# Designing a nanobody against an acyl carrier protein

The target is the acyl carrier protein from Aequorivita, possibly one domain of it.

Target sequence: MEKEEIFKLIMSISTEVLPELEGKDIPITDSLKDWGANSIDRAEIVLMTLESLSLNIPMVEVTTTRTIEELVDILHARL

Starting nanobody (VHH), numbered sequentially along the chain: EVQLVESGGGLVQPGGSLRLSCTTSTSLFIFRIAGWYRQAPGKQRELVASINIIGDPDYADSMKGRFTISRDNARNTVFLEMNNLTTEDTAVYYCNAIRLKRRRQYEEYWGQGTQVTVSS

Computed backbone of the complex, before any changes:
């Protein structure tokens, strides 16, 4: 699964958690925090993404990411 | 509104092949699992094949080896390639997709179906 596809998945899940993101062009270099995702939202987005990919990654490894790109890179490396 | 639209059904001779398509109105990435079910007249709807978001397929035992499921994320389409068809494969084929919701909830979506008829 390519990094672009992982990014699209994350954005799809982010829109499920925060419907106001629908239709927005969020750069991969941005943080979801800057687009209104609080810490609870971000944790839910990560957990749903891991479940969708069937990945078992310790939360501490993924919750320290700042940008969407950092999260994509970690996920891509484990697929 | 989420919509699943099947196409590619029709009449085919025994031993023939068909490719079914299921195109979603939304990004295919909202679905954790998508797949195909079929229902022959007088029978219960049964799973044919499913595919998860990373492309791993799962087949009903009776379909294994003859059918291939795949997904094209760029085209928002799930395919079912059916080979060596017999009259027993005559059915309405339905696209199905499962959307992951918050708090481990799921929503299930169905297409309207496409008829496959295998007849001499």
């Amino acid at each position: 699964m390519e990094k672009e596809e992982i990014f699209k998945l994350i954005m799809s899940i982010s829109t499920e958690v925060l419907p106001e993101l629908e239709g927005k062009d969020i750069p991969i270099t941005d943080s979801l925090k800057d687009w209104g995702a609080n810490s609870i939202d971000r944790a839910e987005i990560v957990l749903m993404t891991l479940e969708s990919l069937s990945l078992n990654i310790p939360m501490v490894e993924v919750t320290t990411t700042r940008t969407i790109e950092e999260l994509v890179d970690i996920l891509h490396a484990r697929l | 509104e989420v919509q699943l639209v099947e196409s590619g059904g029709g009449l085919v001779q025994p031993g023939g092949s068909l490719r079914l398509s299921c195109t979603t109105s939304t990004s295919l990435f909202i679905f954790r699992i998508a797949g195909w079910y079929r229902q022959a007249p007088g029978k219960q709807r049964e799973l044919v094949a499913s595919i998860n978001i990373i492309g791993d397929p799962d087949y009903a035992d009776s379909m294994k080896g003859r059918f291939t499921i795949s997904r094209d994320n760029a085209r928002n389409t799930v395919f079912l390639e059916m080979n060596n068809l017999t009259t027993e494969d005559t059915a309405v084929y339905y696209c199905n997709a499962i959307r992951l919701k918050r708090r481990r909830q799921y929503e299930e979506y169905w297409g309207q179906g496409t008829q496959v008829t295998v007849s001499s």

Every structure and every binding change described here is computed, by a model that judges predicted interfaces; none is measured.

## R102, between V17 and E44

The first variant makes a single swap in CDR3 of the starting design, R102→W. Computed binding goes down, so the starting design remains the working design. There, R102 does several jobs: its side chain hydrogen-bonds to the backbone of target V17, lies against V17 and E44, and forms a salt bridge with E44. For W102 the model finds no reliable placement. Tryptophan is large and uncharged, so it cannot replace the salt bridge to E44, which is a likely part of the loss.

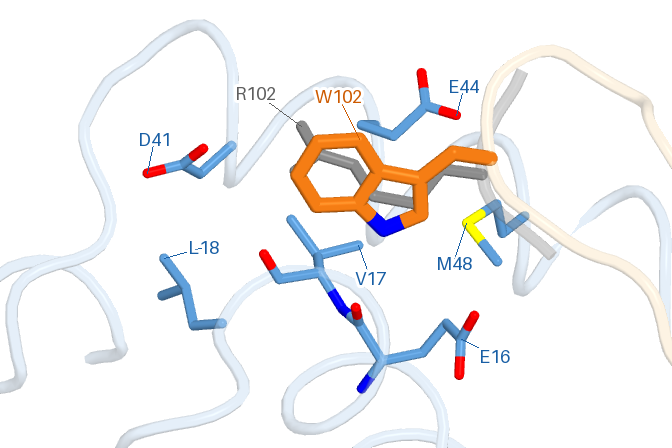
Close-up of R102→W, with the old side chain gray, the new one orange and target residues including V17, D41 and E44 blue. The close-ups each come from a single predicted structure, whose polar contacts are dashed; a bond that most other predictions lack is treated as absent in the text.

## CDR1 and its neighbors in CDR2 and CDR3

Next comes I30→S + R32→G + I53→R + L100→F, spread over all three CDRs. The modelled interface deteriorates, and none of these swaps is kept. In the working design, I30 is only marginally near target S12, R32 hydrogen-bonds to the backbone of E51 and lies against S52, I53 rests on L9, and L100 covers M48 and E51. The variant's own pose is too uncertain to read. Glycine has no side chain to replace R32's contacts, which may contribute, but the four effects cannot be separated.

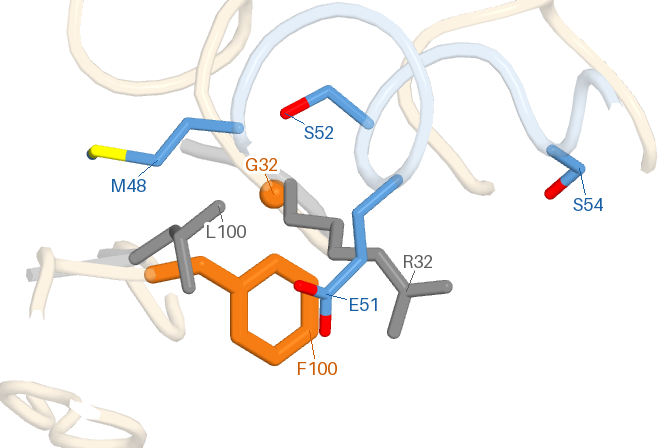
Close-up of L100→F and R32→G, laid onto the earlier design's pose, near target M48, E51 and S52.

Another four-part variant, F29→K + L100→F + K101→Y + R103→F, changes CDR1 and CDR3. It is predicted to be strongly deleterious, and the working design stands. F29 sits against target M1, E5, K8 and L9; L100 touches M48 and E51; K101 lies against E16 and pairs with its charge; R103 hydrogen-bonds to E44 through its own backbone. The replacements have no dependable pose. K29 puts a charge where an aromatic ring meets hydrophobic M1 and L9, a plausible problem, though not one isolated here.

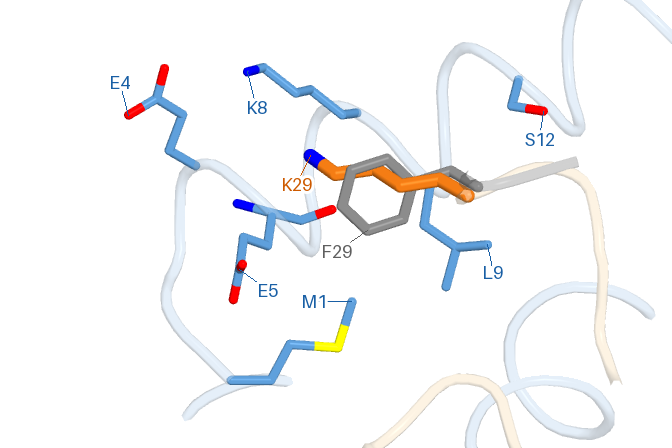
Close-up of F29→K, laid onto the earlier design's pose, near target M1, E5, K8 and L9.

The variant F29→N + I30→N + R104→K + Y106→L again pairs CDR1 with CDR3. Computed binding goes down sharply, and all four swaps are dropped. Before them, F29 holds its place against M1, E5, K8 and L9, I30 and R104 have only marginal contact with S12 and E51 respectively, and Y106 hydrogen-bonds to E51. The model cannot place the new side chains with confidence. Small, polar N29 is probably a poor substitute for phenylalanine beside M1 and L9, but the other swaps may also matter.

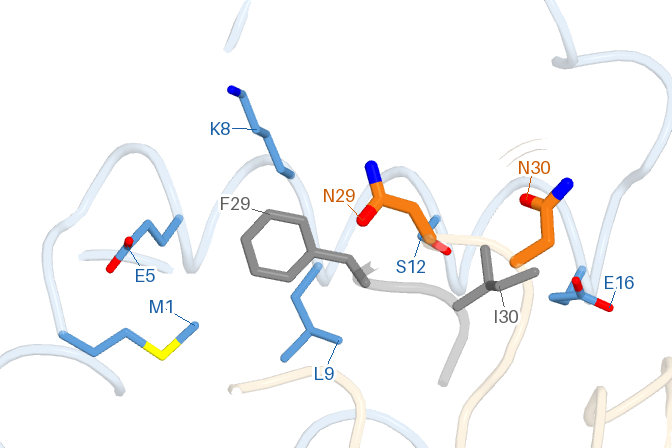
Close-up of F29→N and I30→N near target M1, E5, K8, L9 and S12.

## CDR2 beside L9 and L53

I53→L + R99→I combines a CDR2 swap with one in CDR3. The pair is predicted to be deleterious, leaving the working design unchanged. I53 starts against target L9, while R99 forms a salt bridge with E16; neither replacement is confidently placed. Isoleucine at 99 has no charge to offer E16, which likely costs something. L53 remains hydrophobic, and its share of the result is unknown.

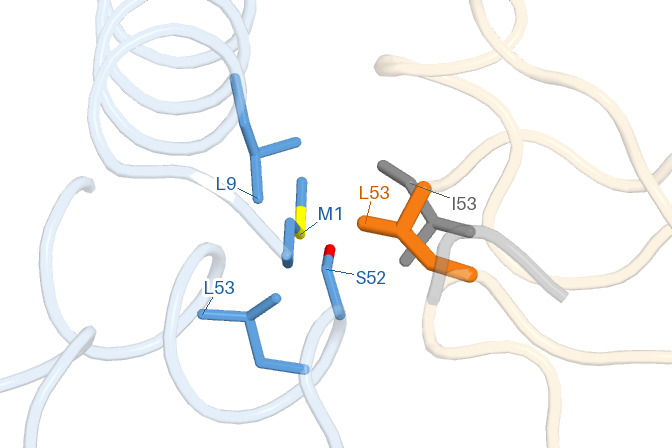
Close-up of I53→L near target M1, L9, S52 and L53.

The following variant stays within CDR2: I53→V + G55→S. The modelled interface improves, and both swaps enter the working design. Where I53 lies against target L9, V53 instead meets S52 and L53. Position 55 has no steady target contact with either residue. Elsewhere, R102 gains a salt bridge with D41, while R32 loses its hydrogen bond to the backbone of E51. Valine's smaller hydrophobic side chain may suit this spot, but the benefit belongs to the pair as tested.

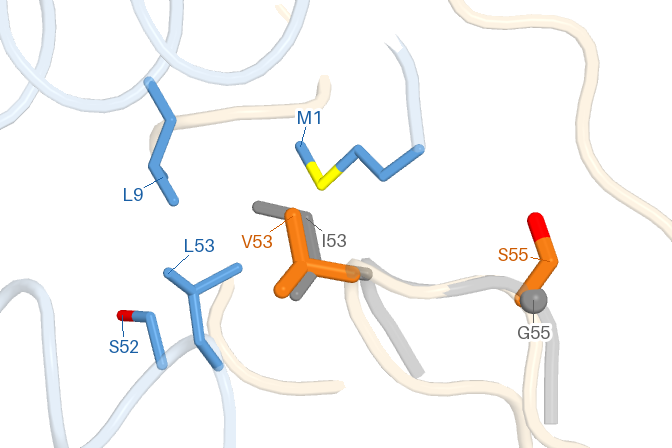
Close-up of I53→V and G55→S near target L9, S52 and L53.

From that design, I30→D + R32→K + I54→V + D56→R changes CDR1 and CDR2 together. Computed binding goes up, and all four swaps are carried forward. D30 hydrogen-bonds to target S12, which I30 only marginally reached. K32 keeps the contact and salt bridge that R32 has with E51, and V54 still rests on L53. Residue 56 has no steady target contact before or after.

Around them, F29 gains a backbone hydrogen bond to S12 and V53 reaches L9, but R99 loses its salt bridge with E16. The polar match between D30 and S12 is a plausible contributor, not a proven one.

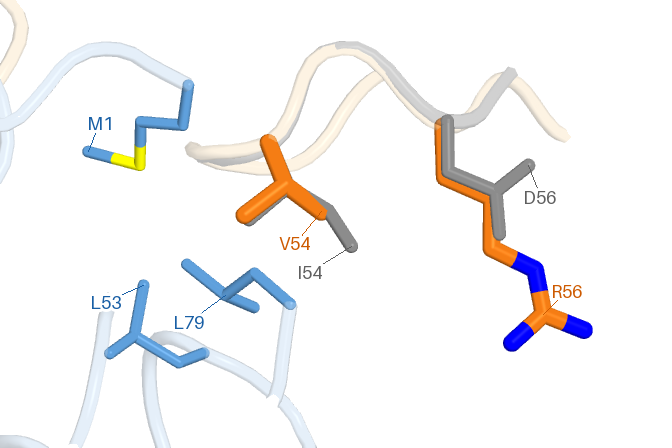
Close-up of I54→V and D56→R near target M1, L53 and L79.

## F29 and the patch from M1 to S12

A single CDR1 swap, F29→I, now tests this position alone. The modelled interface deteriorates, so F29 stays. Phenylalanine spans target M1, E5, K8 and L9, with a backbone hydrogen bond to S12; I29 keeps contact only with K8. V53 also loses L9 and S52, and R102 loses its salt bridge with D41. New contacts from V54 to L79 and from R102 to E16 do not make up the difference. Isoleucine is hydrophobic but lacks the broad aromatic ring, which probably explains the reduced coverage.

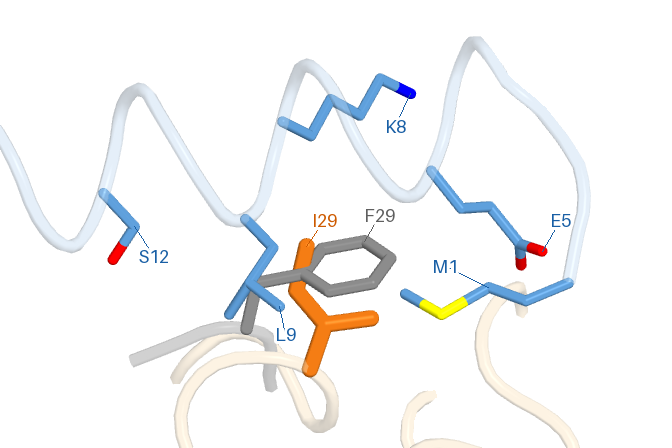
Close-up of F29→I near target M1, E5, K8, L9 and S12.

F29→V + D30→N + R99→Y + K101→R returns to the same patch with two CDR3 swaps added. It is predicted to be far worse than the working design, which is retained. V29 touches only M1 of the residues F29 covers and loses the backbone hydrogen bond to S12. N30 keeps D30's hydrogen bond to S12, and R101 keeps K101's contact and salt bridge with E16. Y99 sits marginally near S12, where R99 was marginally near E16.

Further away, V53 gives up L9 and S52 for M1, and R102 loses D41, while K32 gains a hydrogen bond to the backbone of E51 and V54 gains L79. Valine's small size is a likely reason for the thinner contact at 29, but the combination hides each swap's share.

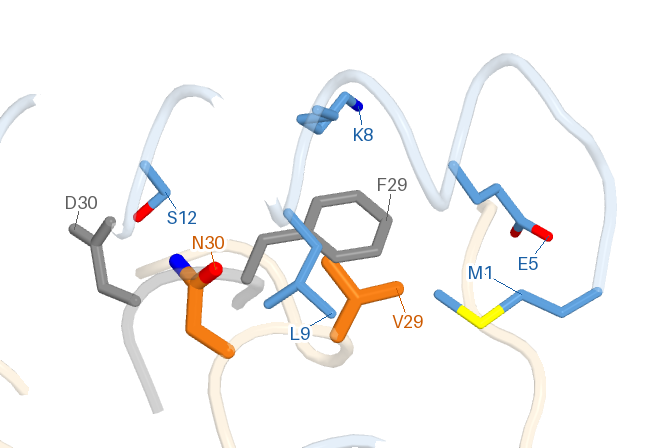
Close-up of F29→V and D30→N near target M1, E5, K8, L9 and S12.

## CDR3 facing E16

The next swap, R99→K, stands alone in CDR3. It is predicted to be beneficial, and K99 joins the working design. R99 had drifted to the margin of target E16; K99 forms a salt bridge with it. Both side chains are positively charged, so the likely advantage is the restored pairing, not the charge by itself.

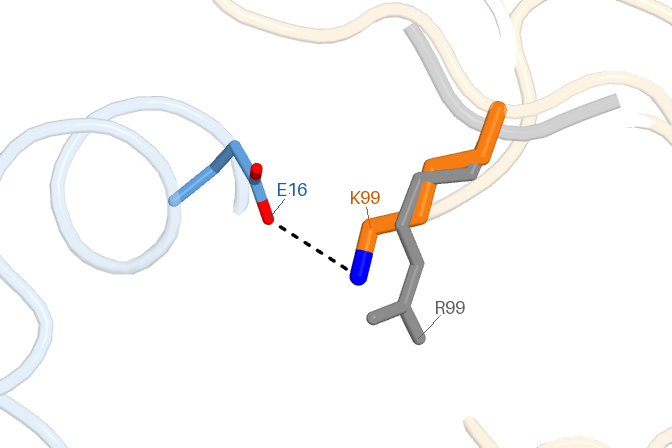
Close-up of R99→K near target E16.

I98→V + K101→L + R103→G + Q105→R alters four CDR3 positions. Computed binding goes down, and the working design keeps its original residues at all four. L101 still lies against target E16 but loses K101's salt bridge. G103 retains the backbone hydrogen bond to E44, and positions 98 and 105 have no steady target contact before or after. The lost charge at 101 is the clearest suspect, though this variant does not isolate it.

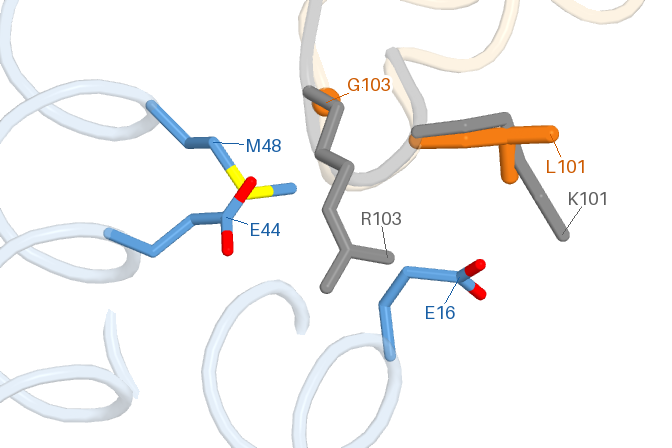
Close-up of K101→L and R103→G near target E16, E44 and M48.

## Position 32 and E51

K32→R revisits CDR1 with one swap. The modelled interface deteriorates, so K32 remains. Both residues lie against target E51 and form a salt bridge with it. The listed contacts therefore do not explain the difference: charge is preserved, and the model still prefers lysine in this setting.

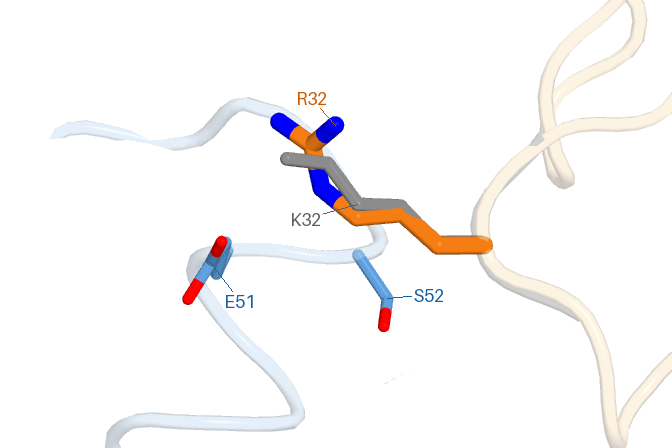
Close-up of K32→R near target E51 and S52.

## CDR3 between E16 and E51

The variant K32→H + V54→L + L100→V + R102→A touches all three CDRs. Computed binding falls steeply, and none of the swaps is adopted. In the working design, K32 pairs with target E51, V54 rests on L53, and L100 covers M48 and E51. R102 hydrogen-bonds to the backbone of V17, lies against V17 and E44, and forms salt bridges with D41 and E44. No new side chain has a reliable pose. A102 is small and uncharged, so losing R102's salt bridges is a probable cost, mixed with three other changes.

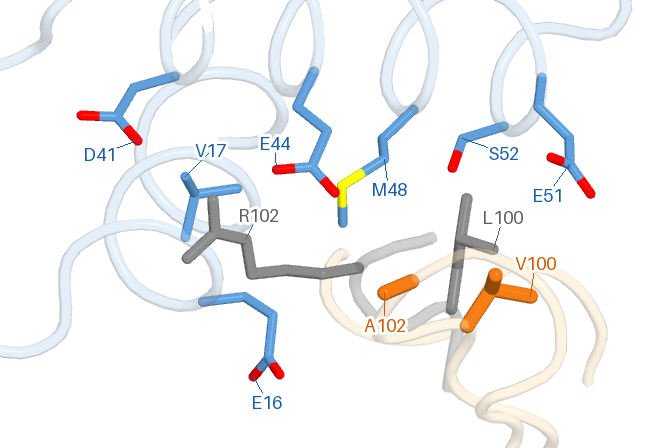
Close-up of R102→A and L100→V, laid onto the earlier design's pose, near target V17, D41, E44, M48 and E51.

K101→L is now made alone. It is predicted to be deleterious, and K101 is kept. The leucine still lies against target E16, but the salt bridge is gone. Contact without charge is apparently not enough beside this acidic residue.

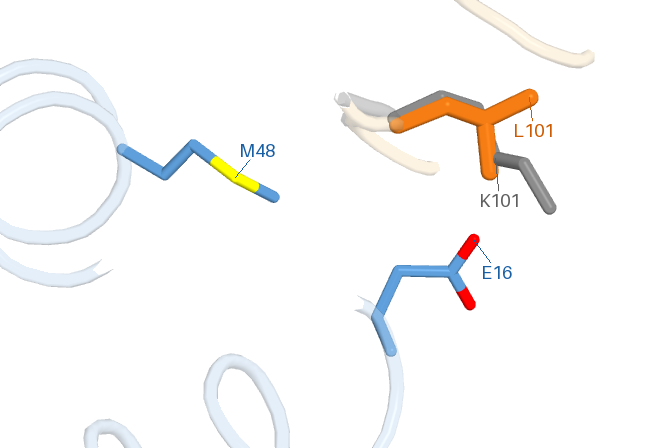
Close-up of K101→L near target E16 and M48.

Two neighboring CDR3 residues change together in L100→T + R102→V. The modelled interface deteriorates severely, leaving L100 and R102 in place. T100 touches target M48 but no longer E51. V102 still meets V17, yet loses the hydrogen bond to its backbone, the contact with E44, and the salt bridges to D41 and E44. K32 also loses its packing against E51. Valine cannot supply R102's charge, a likely major cost, although the contribution of T100 remains tangled with it.

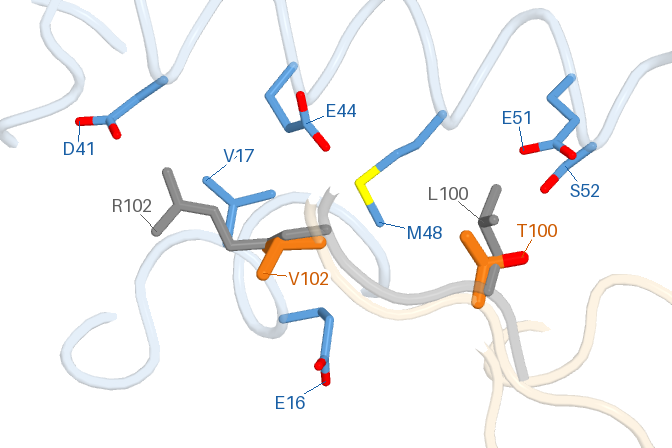
Close-up of R102→V and L100→T near target V17, D41, E44, M48 and E51.

## CDR3's far end and the edge of the site

Y106→T is a single swap near the end of CDR3. Computed binding goes up, and T106 enters the working design. Y106 hydrogen-bonds to target E51, whereas T106 has no steady target contact. V54 gains contact with L79, but the same gain appears in both weaker-scoring variants at F29, so it is not a sufficient explanation. The contacts leave this improvement largely unexplained.

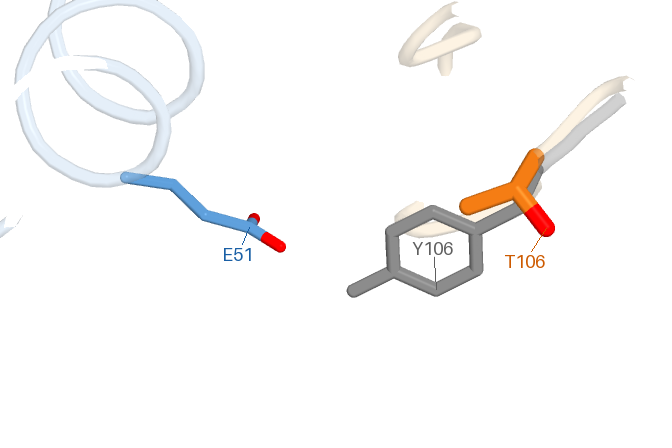
Close-up of Y106→T near target E51.

R103→G tests another CDR3 position alone. It is predicted to be neutral, and the working design keeps R103. Both residues make the same backbone hydrogen bond to target E44. Since that bond does not use the side chain, removing the side chain plausibly matters little.

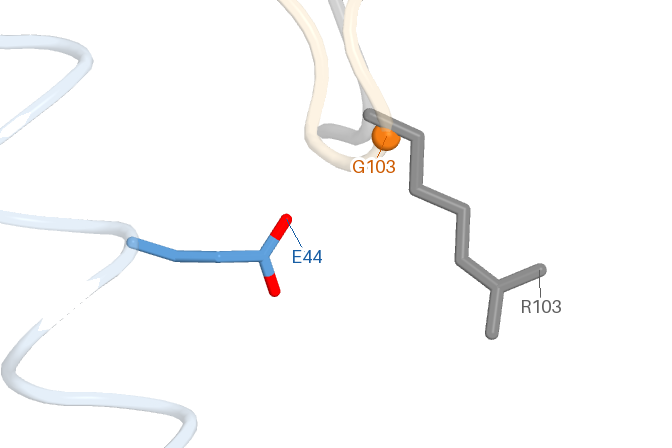
Close-up of R103→G near target E44.

I33→V makes a small change in CDR1. Computed binding is essentially unchanged, and I33 stays. Neither residue has a steady target contact, and both are hydrophobic, so a near-neutral result is unsurprising.

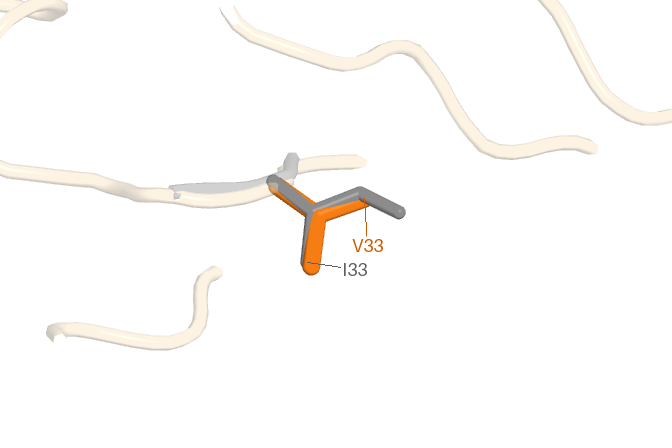
Close-up of I33→V, with no target residue close enough to be drawn.

## Position 100, between M48 and E51

L100→F, seen earlier only in company, is now tested by itself. The modelled interface deteriorates, and L100 is retained. Leucine touches both target M48 and E51; phenylalanine keeps E51 but loses M48. The larger aromatic side chain probably fits this spot less well.

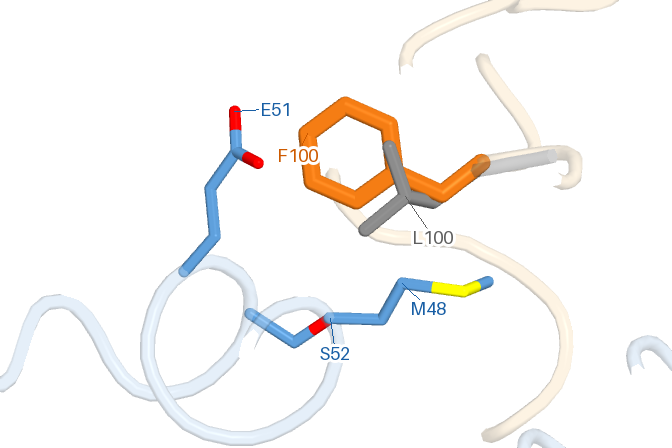
Close-up of L100→F near target M48, E51 and S52.

The overall best is therefore the working design that carries I30→D, R32→K, I53→V, I54→V, G55→S, D56→R, R99→K and Y106→T. Its computed binding is far better than the starting design's, and its predicted interface is confident.

Final design: EVQLVESGGGLVQPGGSLRLSCTTSTSLFDFKIAGWYRQAPGKQRELVASINVVSRPDYADSMKGRFTISRDNARNTVFLEMNNLTTEDTAVYYCNAIKLKRRRQTEEYWGQGTQVTVSS

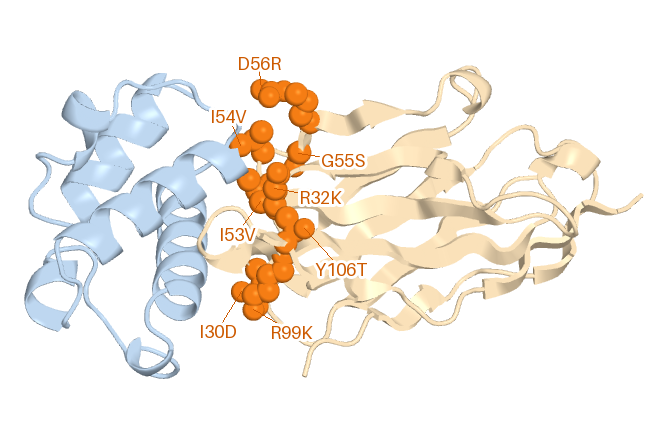
The whole final complex, with the target pale blue, the binder pale orange, and the side chains that differ from the start shown as orange spheres.

## What this target wants from a binder

The predictions favor a broad aromatic residue at 29, against target M1, E5, K8 and L9. Isoleucine alone is worse there, and lysine, asparagine and valine appear only in losing combinations.

They also favor positive charge facing the target's acids. K99 and K101 pair with E16, and R102 reaches D41 and E44 while hydrogen-bonding to the backbone of V17. Avoid leucine at 101 and tryptophan at 102. Whether arginine could serve at 101 is unresolved, because it is tried only among other swaps. At 32, lysine scores better than arginine beside E51, for reasons the contacts do not show.

Between these charges, keep leucine at 100 for M48 and E51; phenylalanine is worse there. In CDR2, small hydrophobic valines at 53 and 54 fit the final interface, touching L9, S52 and L53 from 53, and M1 and L79 from 54. Both arrive with other swaps, so their individual value is uncertain. The same caution applies to D30, which hydrogen-bonds to S12.

Not every contact deserves protection. Threonine at 106 scores better than tyrosine despite losing a hydrogen bond to E51, and glycine at 103 is neutral because the bond to E44 comes from the backbone. N73 hydrogen-bonds to E5 throughout the start and final designs but is never varied, so its importance is untested. These are computed preferences, and whether any of these designs binds remains unknown.